Redesigning a minibinder for ComK

The target is the competence protein ComK, from Bacillaceae.

Target sequence: MRSRYTITKQLMSMTGYFDRYGKMCTLVTETRKTFMVDQSPLEILDESIRCIGYDLKGAMITSKRLLGNVHHCPVLVNPIHRIVLFPTKSALHEECTWFNPVHIKRTISLNNQTTITFSNGQTITIPAKLSSFNCKIKRAEHLEEMTRDSIFFIINGHDHRMKKRKKKGNHLP

Starting binder sequence: DLENLSREDLKFLILFYADEIISYQFGDEDDDDDDDEYDEIINKILNMMDKILDNMSKDELMEMLEILQKMMKMIAKQ

Modelled complex:
């Protein structure tokens, strides 16, 4: 079991499980390997986002600003490698799974559940309806596209004013 | 750290955490053919909260966010 993990482009999914002490750990599934991490999915997200210069709070703000008040917003993890993840349910629940949509090759309905085929041929079945799951994929893809333009403006010296901008011109006594 | 966030950013964080906590308390995703109805109800609750939060001071928003963060930690520890 790894003590820490930083999200890479190879990440296909992350699933939270409680250990025997009630601590949430994560089953990480990458394209070539699967392993347990002694961190919750939210801790992995926060640490991975901090590695590129902001944090999970900032990513949450970005999601809400761009997508509005939608249930279970996706989260931009890495704008340079264009990694966006979305959850299947509350991250506080065991078996909440975060997916990277770039690795989702196909989704089908099976027994009123969704079976996902990843880019490497592996499959996972989750207790979610196909239409709901596909909607979450589309939201995550939309977030990636919107933030691609925002990063372009920031890199070219144009601040898109998403989160940290404060109005200037106030002079406090 | 929270003092550096705008009122709008504080609202967005509150709404994100509220979604997580409400979904944790009331989420039963396996039993119904009505996932779309459940999502619509949650979205309506979040929109009503957004309007309520618009009328709160920055200090009140910071207090609410701190409470929600504590609730998240309590739930995560069981």
């Amino acid at each position: 079991m790894r003590s820490r993990y930083t999200i890479t482009k190879q990440l296909m999914s992350m699933t939270g499980y409680f250990d025997r002490y009630g601590k949430m750990c994560t089953l990480v599934t990458e394209t070539r390997k699967t392993f347990m991490v002694d961190q919750s999915p939210l801790e992995i997200l926060d640490e991975s986002i901090r590695c590129i210069g902001y944090d999970l709070k900032g990513a949450m703000i970005t999601s809400k600003r761009l997508l509005g008040n939608v249930h279970h917003c996706p989260v931009l993890v890495n704008p340079i490698h264009r990694i966006v993840l979305f959850p299947t349910k509350s991250a506080l629940h065991e078996e909440c799974t975060w997916f990277n949509p770039v690795h989702i090759k196909r989704t089908i309905s099976l027994n009123n559940q969704t079976t996902i085929t990843f880019s490497n041929g592996q499959t996972i079945t989750i207790p979610a309806k196909l239409s709901s799951f596909n909607c979450k994929i589309k939201r995550a893809e939309h977030l990636e596209e919107m933030t691609r333009d925002s990063i372009f403006f920031i890199i070219n010296g144009h601040d898109h004013r998403m989160k940290k901008r404060k109005k200037k011109g106030n002079h406090l006594p | 750290d929270l003092e550096n966030l705008s009122r709008e950013d504080l609202k967005f964080l509150i709404l994100f955490y509220a979604d997580e906590i409400i979904s944790y308390q009331f989420g039963d995703e396996d039993d119904d053919d009505d996932d779309d109805e459940y999502d619509e109800i949650i979205n309506k609750i979040l929109n009503m909260m957004d309007k309520i939060l618009d009328n709160m001071s920055k200090d009140e928003l910071m207090e609410m966010l701190e409470i929600l963060q504590k609730m998240m930690k309590m739930i995560a520890k069981q």

Nothing here is measured in the lab: all structures and binding effects are computational predictions.

Once L5->N/D50->S is introduced, the binder is predicted to be neither tighter nor weaker. Loop position 5 only grazes the target's I61, as either leucine or asparagine. In helix 2, the shorter S50 gives up a hydrogen bond to the target's N69, but the backbone of binder residue L46 picks one up, which may compensate. The starting design stays.

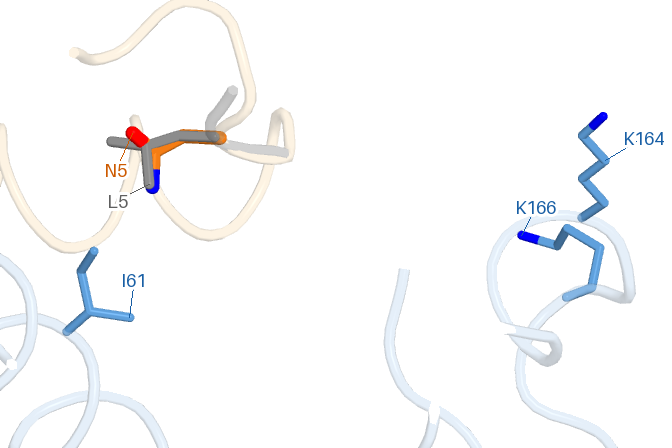
L5->N, with the old side chain in gray, the new one in orange, and target residues I61, K164 and K166 in blue. Dashes in these pictures mark polar contacts in a single prediction; the text counts only contacts that most of the models share.

The computed verdict on F12->Y/F16->W is improved binding. Both positions lie in helix 1. Y12 rests against ComK's I61, K64 and R65, as the phenylalanine does. W16 keeps the contacts with ComK's M60, K64 and V75 and also reaches C73. The larger ring plausibly covers this mostly nonpolar patch better, though neither mutation is tested alone. This becomes the best design so far.

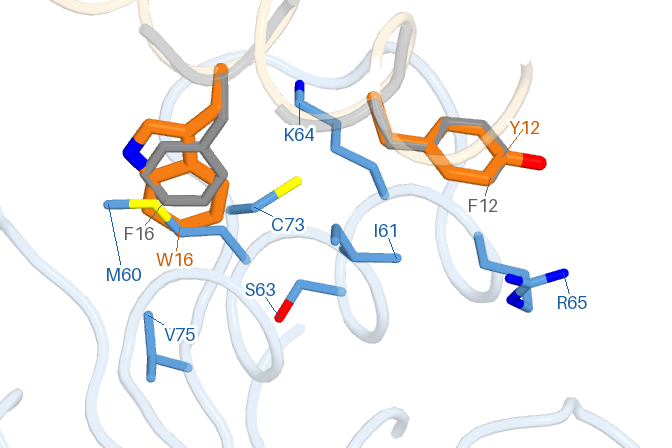
F12->Y and F16->W among target residues including M60, I61, K64, R65, C73 and V75.

The D28->E/L46->D mutant is expected to bind less avidly than the best design so far. Loop residue D28 hydrogen-bonds to the target's H72 and lies against its K89, whereas E28 makes no lasting contact, so the extra carbon may misplace the acid. In helix 2, D46 still touches the target's N69, but several contacts elsewhere disappear, including a bond from binder D19 to the backbone of target H72. Both mutations are dropped.

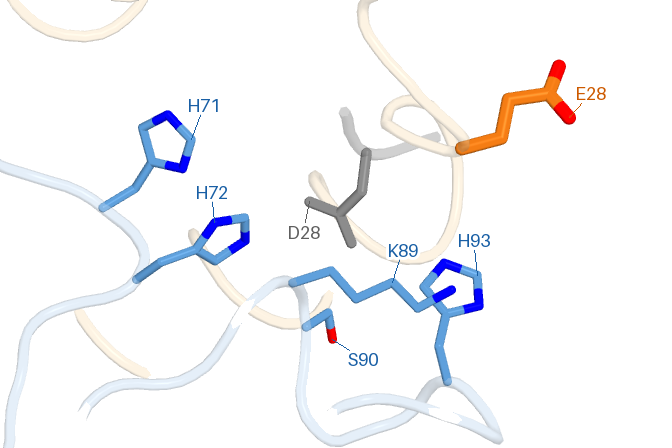
D28->E near target residues H71, H72, K89, S90 and H93.

W16->N/E20->Q, within helix 1, is predicted to disfavor binding. Of the tryptophan's partners, the small, polar N16 retains only ComK's M60. Q20 loses the glutamate's side-chain hydrogen bonds to ComK's S90 and A91 backbone, perhaps because a neutral amide is a weaker acceptor than a carboxylate. Either loss could account for the result, and the variant is set aside.

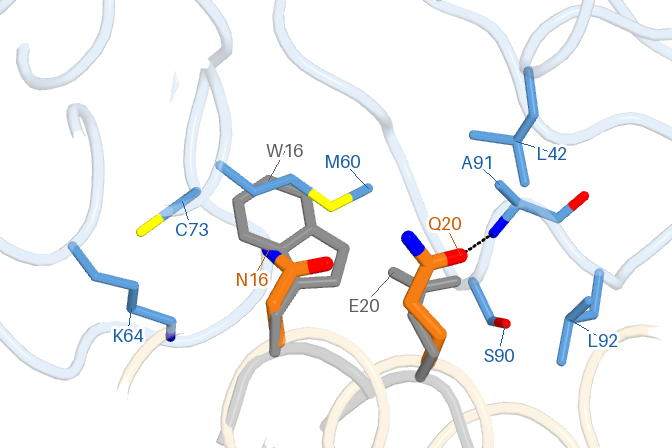
W16->N and E20->Q with target residues including M60, K64, C73, S90 and A91.

If L13->W/D36->N is made, the binder is expected to bind far worse. L13, in helix 1, nestles against K57, M60 and I61 on a target helix, while D36, in helix 2, only brushes the target's S131. Tryptophan may be too bulky here, but the variant cannot be placed reliably on ComK, so its contacts are unknown. It is not kept.

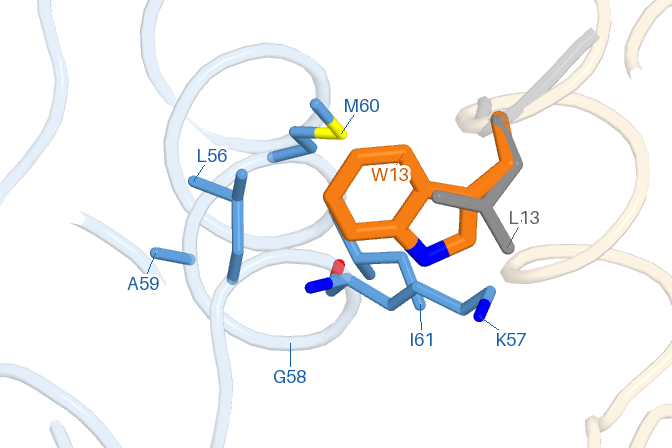
L13->W, laid onto the earlier design's pose, beside target residues L56 through I61.

It would seem that L5->Y/L15->N/G27->Y/M72->F leaves predicted affinity higher. In the binder's loops, Y5 settles onto the target's I61, and Y27 reaches the target's K89 and H93, where glycine offers no side chain. N15, in helix 1, hydrogen-bonds to ComK's K64, and F72, in helix 3, touches ComK's L42 as well as L92. The binder also shifts, taking W16 off the target's C73 and V75. No single mutation can claim the gain, and all four are carried forward.

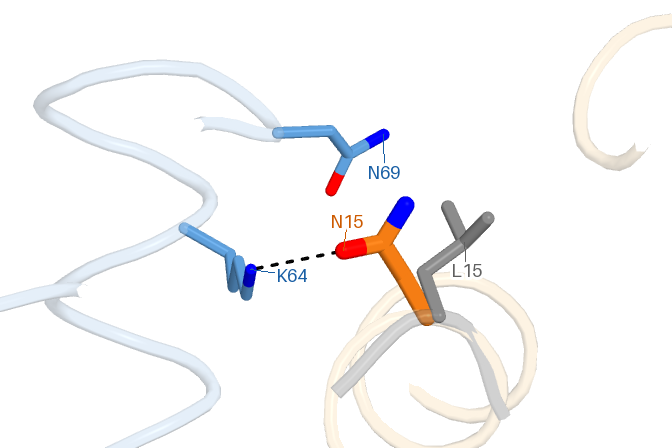
L15->N beside target residues K64 and N69.

With I21->F/I75->L introduced, modelled binding becomes neither tighter nor weaker. F21, in helix 1, makes fuller contact with the target's L92 than isoleucine does, and position 75, in helix 3, leans on that leucine either way. Since binder residues Y24 and F72 already cover it, more nonpolar contact may add little. The best design so far is unchanged.

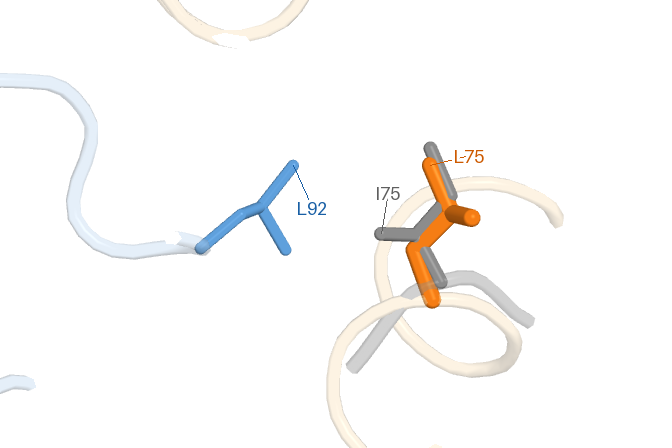
I75->L next to target residue L92.

The predicted verdict on L2->F/W16->Y/Y24->I/D35->P is greatly reduced binding. Y16 holds the target's M60 but loses L56, and I24, also in helix 1, loses a backbone hydrogen bond to the target's H93. Proline, which often disturbs helices, removes the bond from helix 2 residue D35 to the backbone of ComK's K129. Loop residue F2 merely skims ComK's K57. The losses may add up, and the variant is discarded.

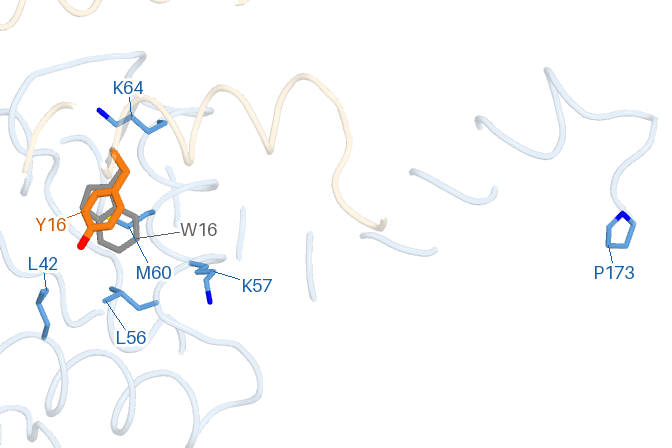
W16->Y among target residues including L56, K57, M60 and K64.

If D19->N/E20->W is made, the binder is predicted to bind far worse. These neighboring helix 1 acids engage two target loops: D19 hydrogen-bonds to H71 and the H72 backbone, and E20 to S90 and the A91 backbone. Removing both charges and adding a bulky ring probably breaks this network, although the variant has no dependable bound structure to confirm it. Both acids stay.

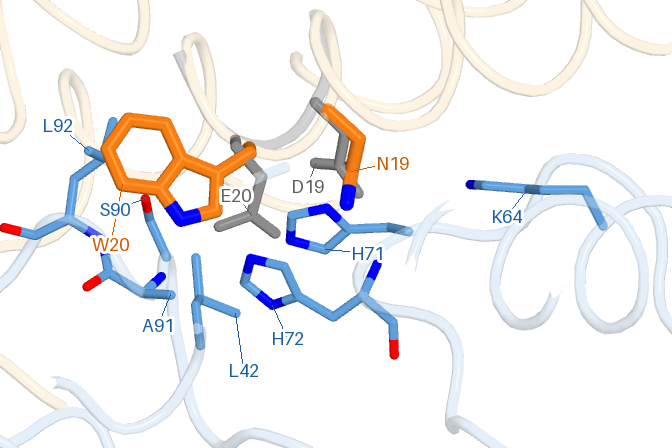
D19->N and E20->W, laid onto the earlier design's pose, with target residues including H71, H72, S90 and A91.

L2->Q/Y17->R seems to leave computed affinity about where it was. Position 2 has no stable contact in either form, and in helix 1, R17 loses the tyrosine's faint touch on ComK's K57. The binder shifts, gaining a hydrogen bond from its Q69 to that lysine while shedding bonds to ComK's H71, H72 and S132. The contacts do not explain why this comes out even. Neither mutation is kept.

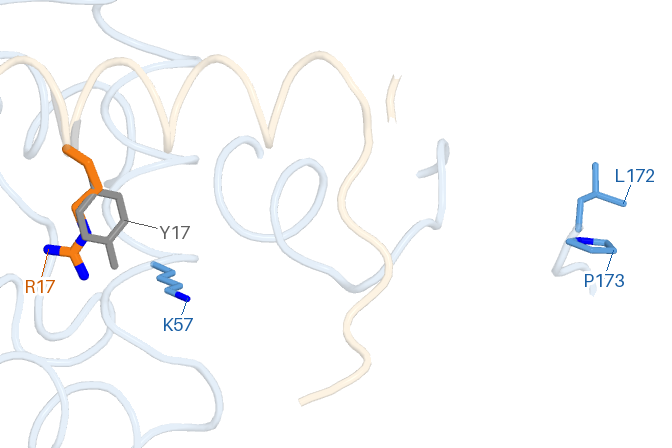
Y17->R near target residues K57, L172 and P173.

Once W16->F/A76->M is introduced, the design becomes a weaker binder in the prediction. W16 spans the target's L56 and M60, but F16 reaches only M60. In helix 3, M76 gains contact with the target's L92. The smaller ring is the likelier cause, in keeping with the other replacements of W16, though it is not isolated here. The variant is dropped.

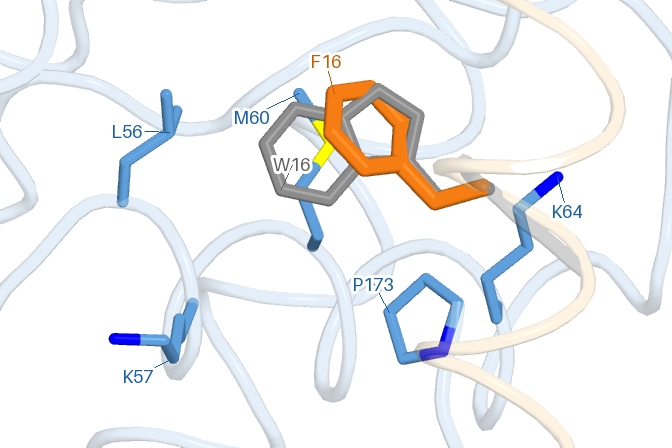
W16->F with target residues including L56, K57, M60 and K64.

For D1->A/D19->L, the computed verdict is reduced binding. The binder's first residue has no lasting contact before or after. L19 still lies against ComK's H71, but a hydrocarbon side chain cannot replace the aspartate's hydrogen bonds. Binder residues S23 and D39 also lose their bonds to the target's H72 and H71, respectively. This histidine loop appears to need polar partners, and the variant is not kept.

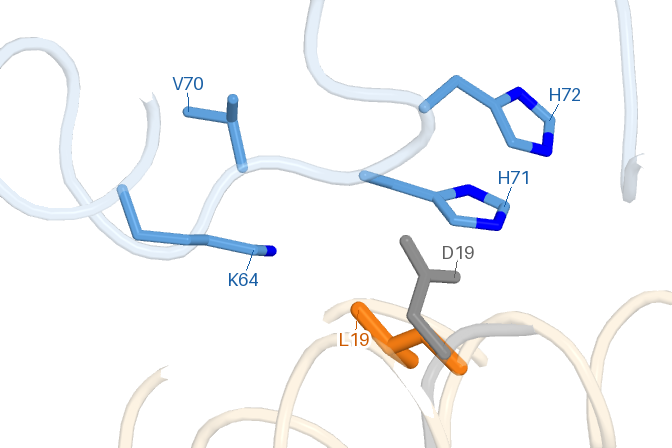
D19->L beside target residues K64, V70, H71 and H72.

The E29->Q/D39->A mutant is expected to bind much as the best design so far does. Loop position 29 has no settled partner as either residue. In helix 2, alanine removes D39's hydrogen bonds to the target's H71 and S132. These seem dispensable, perhaps because water can satisfy the same groups. The design stays as it is.

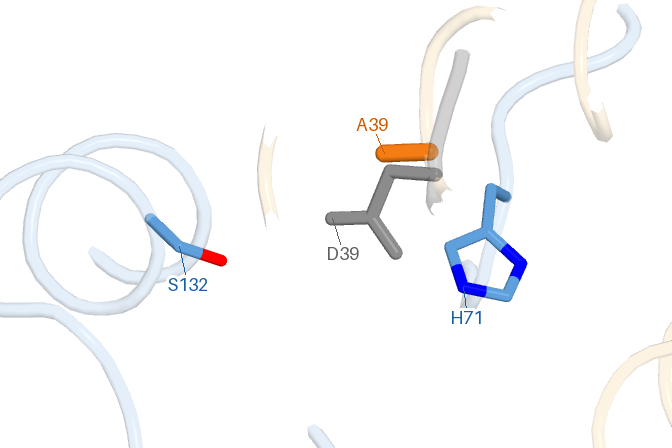
D39->A with target residues H71 and S132.

S23->D/Q69->E, within the binding region, is predicted to favor binding. In helix 1, D23 keeps the serine's hydrogen bond to ComK's H72, adds one to the backbone of ComK's S90, and fits against both residues and H71. In helix 3, E69 turns a glancing contact with the target's K57 into a salt bridge. Both acids find complementary partners, so either or both may be responsible. The pair is carried forward.

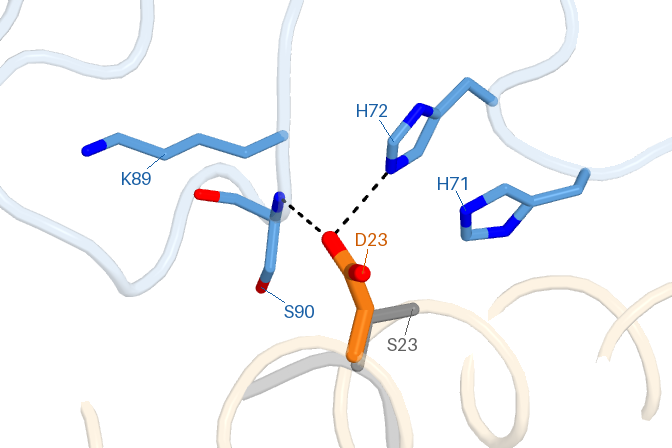
S23->D among target residues H71, H72, K89 and S90.

If L13->A/Y38->L is made, the binder is expected to bind worse. A13 still touches the target's K57 and I61, though presumably with less surface than leucine. L38, in helix 2, loses a marginal contact with the target's H71, and nearby binder residues D35, D36 and D39 lose hydrogen bonds to ComK's K129, S131 and S132. Thinner packing or a loosened helix 2 could be the cause. Neither mutation stays.

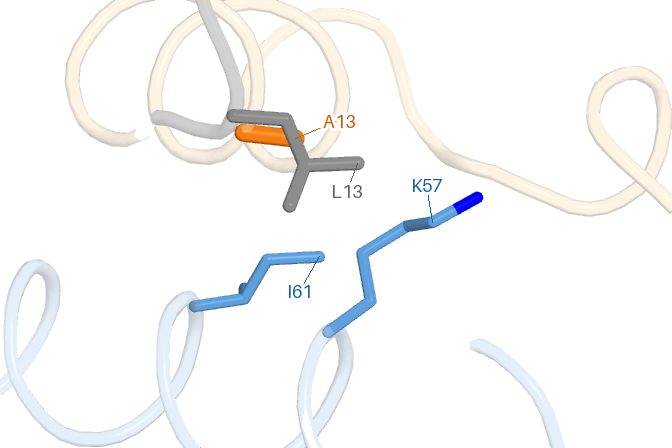
L13->A beside target residues K57 and I61.

It would seem that L13->M/D19->S/E29->D/E69->K leaves predicted affinity much lower. M13 keeps the leucine's partners, and D29 preserves the salt bridge that E29 now makes with ComK's K89. S19, however, loses the hydrogen bonds to the target's H71 and H72, and K69 puts a positive charge beside the target's K57, replacing attraction with likely repulsion. Those two are the most plausible causes, and the whole set is discarded.

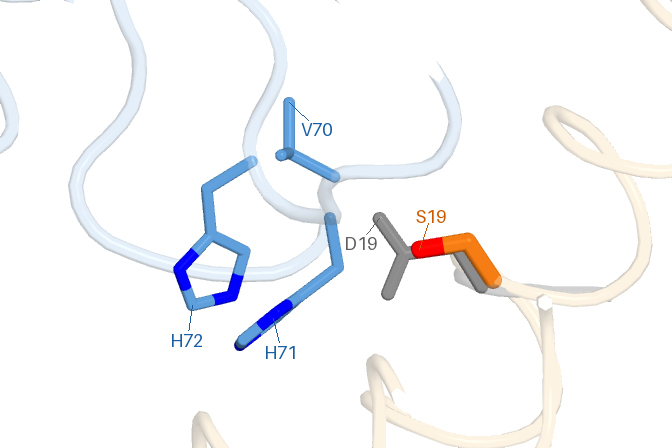
D19->S next to target residues V70, H71 and H72.

Once D35->E/M74->E is introduced, predicted binding is neither tighter nor weaker. E35 keeps the hydrogen bond to the backbone of ComK's K129 and also touches A128, suggesting that either acid fits here. Position 74, in helix 3, has no persistent contact with the target in either form. The best design so far stands.

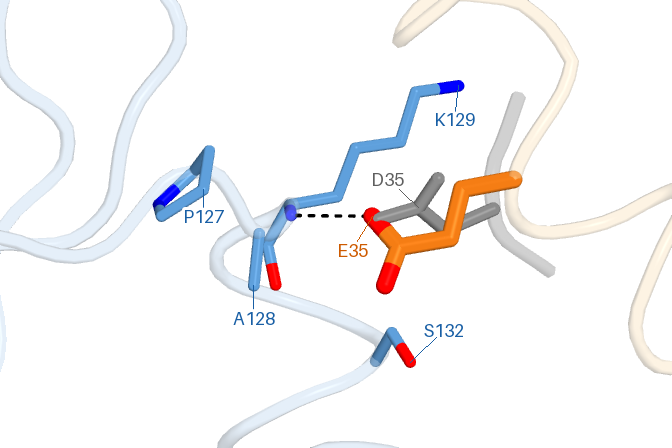
D35->E near target residues P127, A128, K129 and S132.

The computed verdict on N15->L/W16->F/D23->E/D33->E is reduced binding. L15 cannot make the asparagine's hydrogen bond to ComK's K64. F16 touches only the target's M60, where tryptophan also covers L56, K57 and K64. E23 keeps and extends the aspartate's contacts, while loop residue E33 loses only a slight touch on the target's K129. Positions 15 and 16 therefore look most responsible, and the variant is set aside.

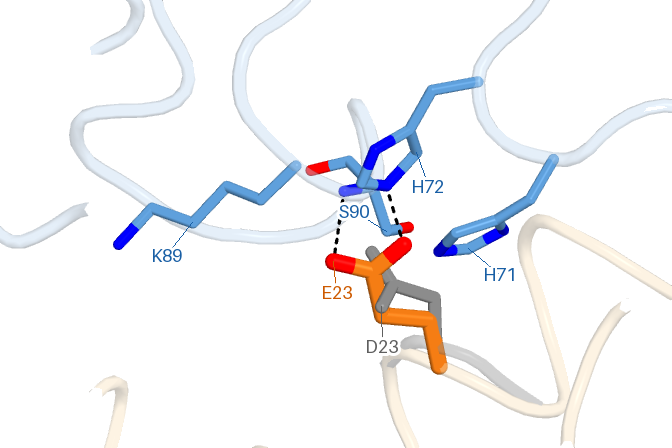
D23->E among target residues H71, H72, K89 and S90.

The best design overall carries L5->Y/F12->Y/L15->N/F16->W/S23->D/G27->Y/Q69->E/M72->F and is predicted to bind far better than the starting design, with a confidently modelled interface.

Final binder sequence: DLENYSREDLKYLINWYADEIIDYQFYDEDDDDDDDEYDEIINKILNMMDKILDNMSKDELMEMLEILEKMFKMIAKQ

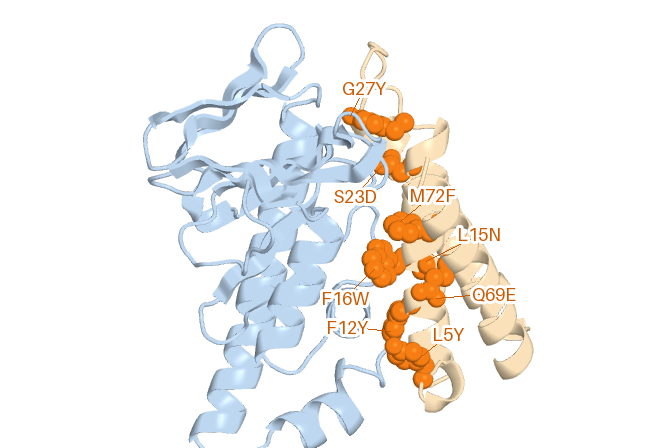
The whole final complex, with ComK in pale blue, the binder in pale orange, and side chains that differ from the start as orange spheres.

The predictions favor a binder whose first helix does two jobs. One is to cover ComK's helix from L56 to R65, using an aromatic ring at position 12, leucine at 13 and tryptophan at 16, with D9 and N15 pairing with the target's R65 and K64. The other is to offer acids at 19, 20 and 23 to the target loops bearing H71, H72, S90 and A91. Around this core, the favored design sets Y24, F72 and I75 against ComK's L92, tyrosines at 5 and 27 against ComK's I61 and K89, and an acid at 69 opposite ComK's K57.

The predictions argue against shrinking the binder's W16, replacing its L13, removing the acids at 19 and 20, or putting a positive charge at 69, although each of these changes is seen only alongside others. Further packing on the target's L92 brings no evident gain in predicted binding, and the hydrogen bonds from binder positions 39 and 50 appear optional.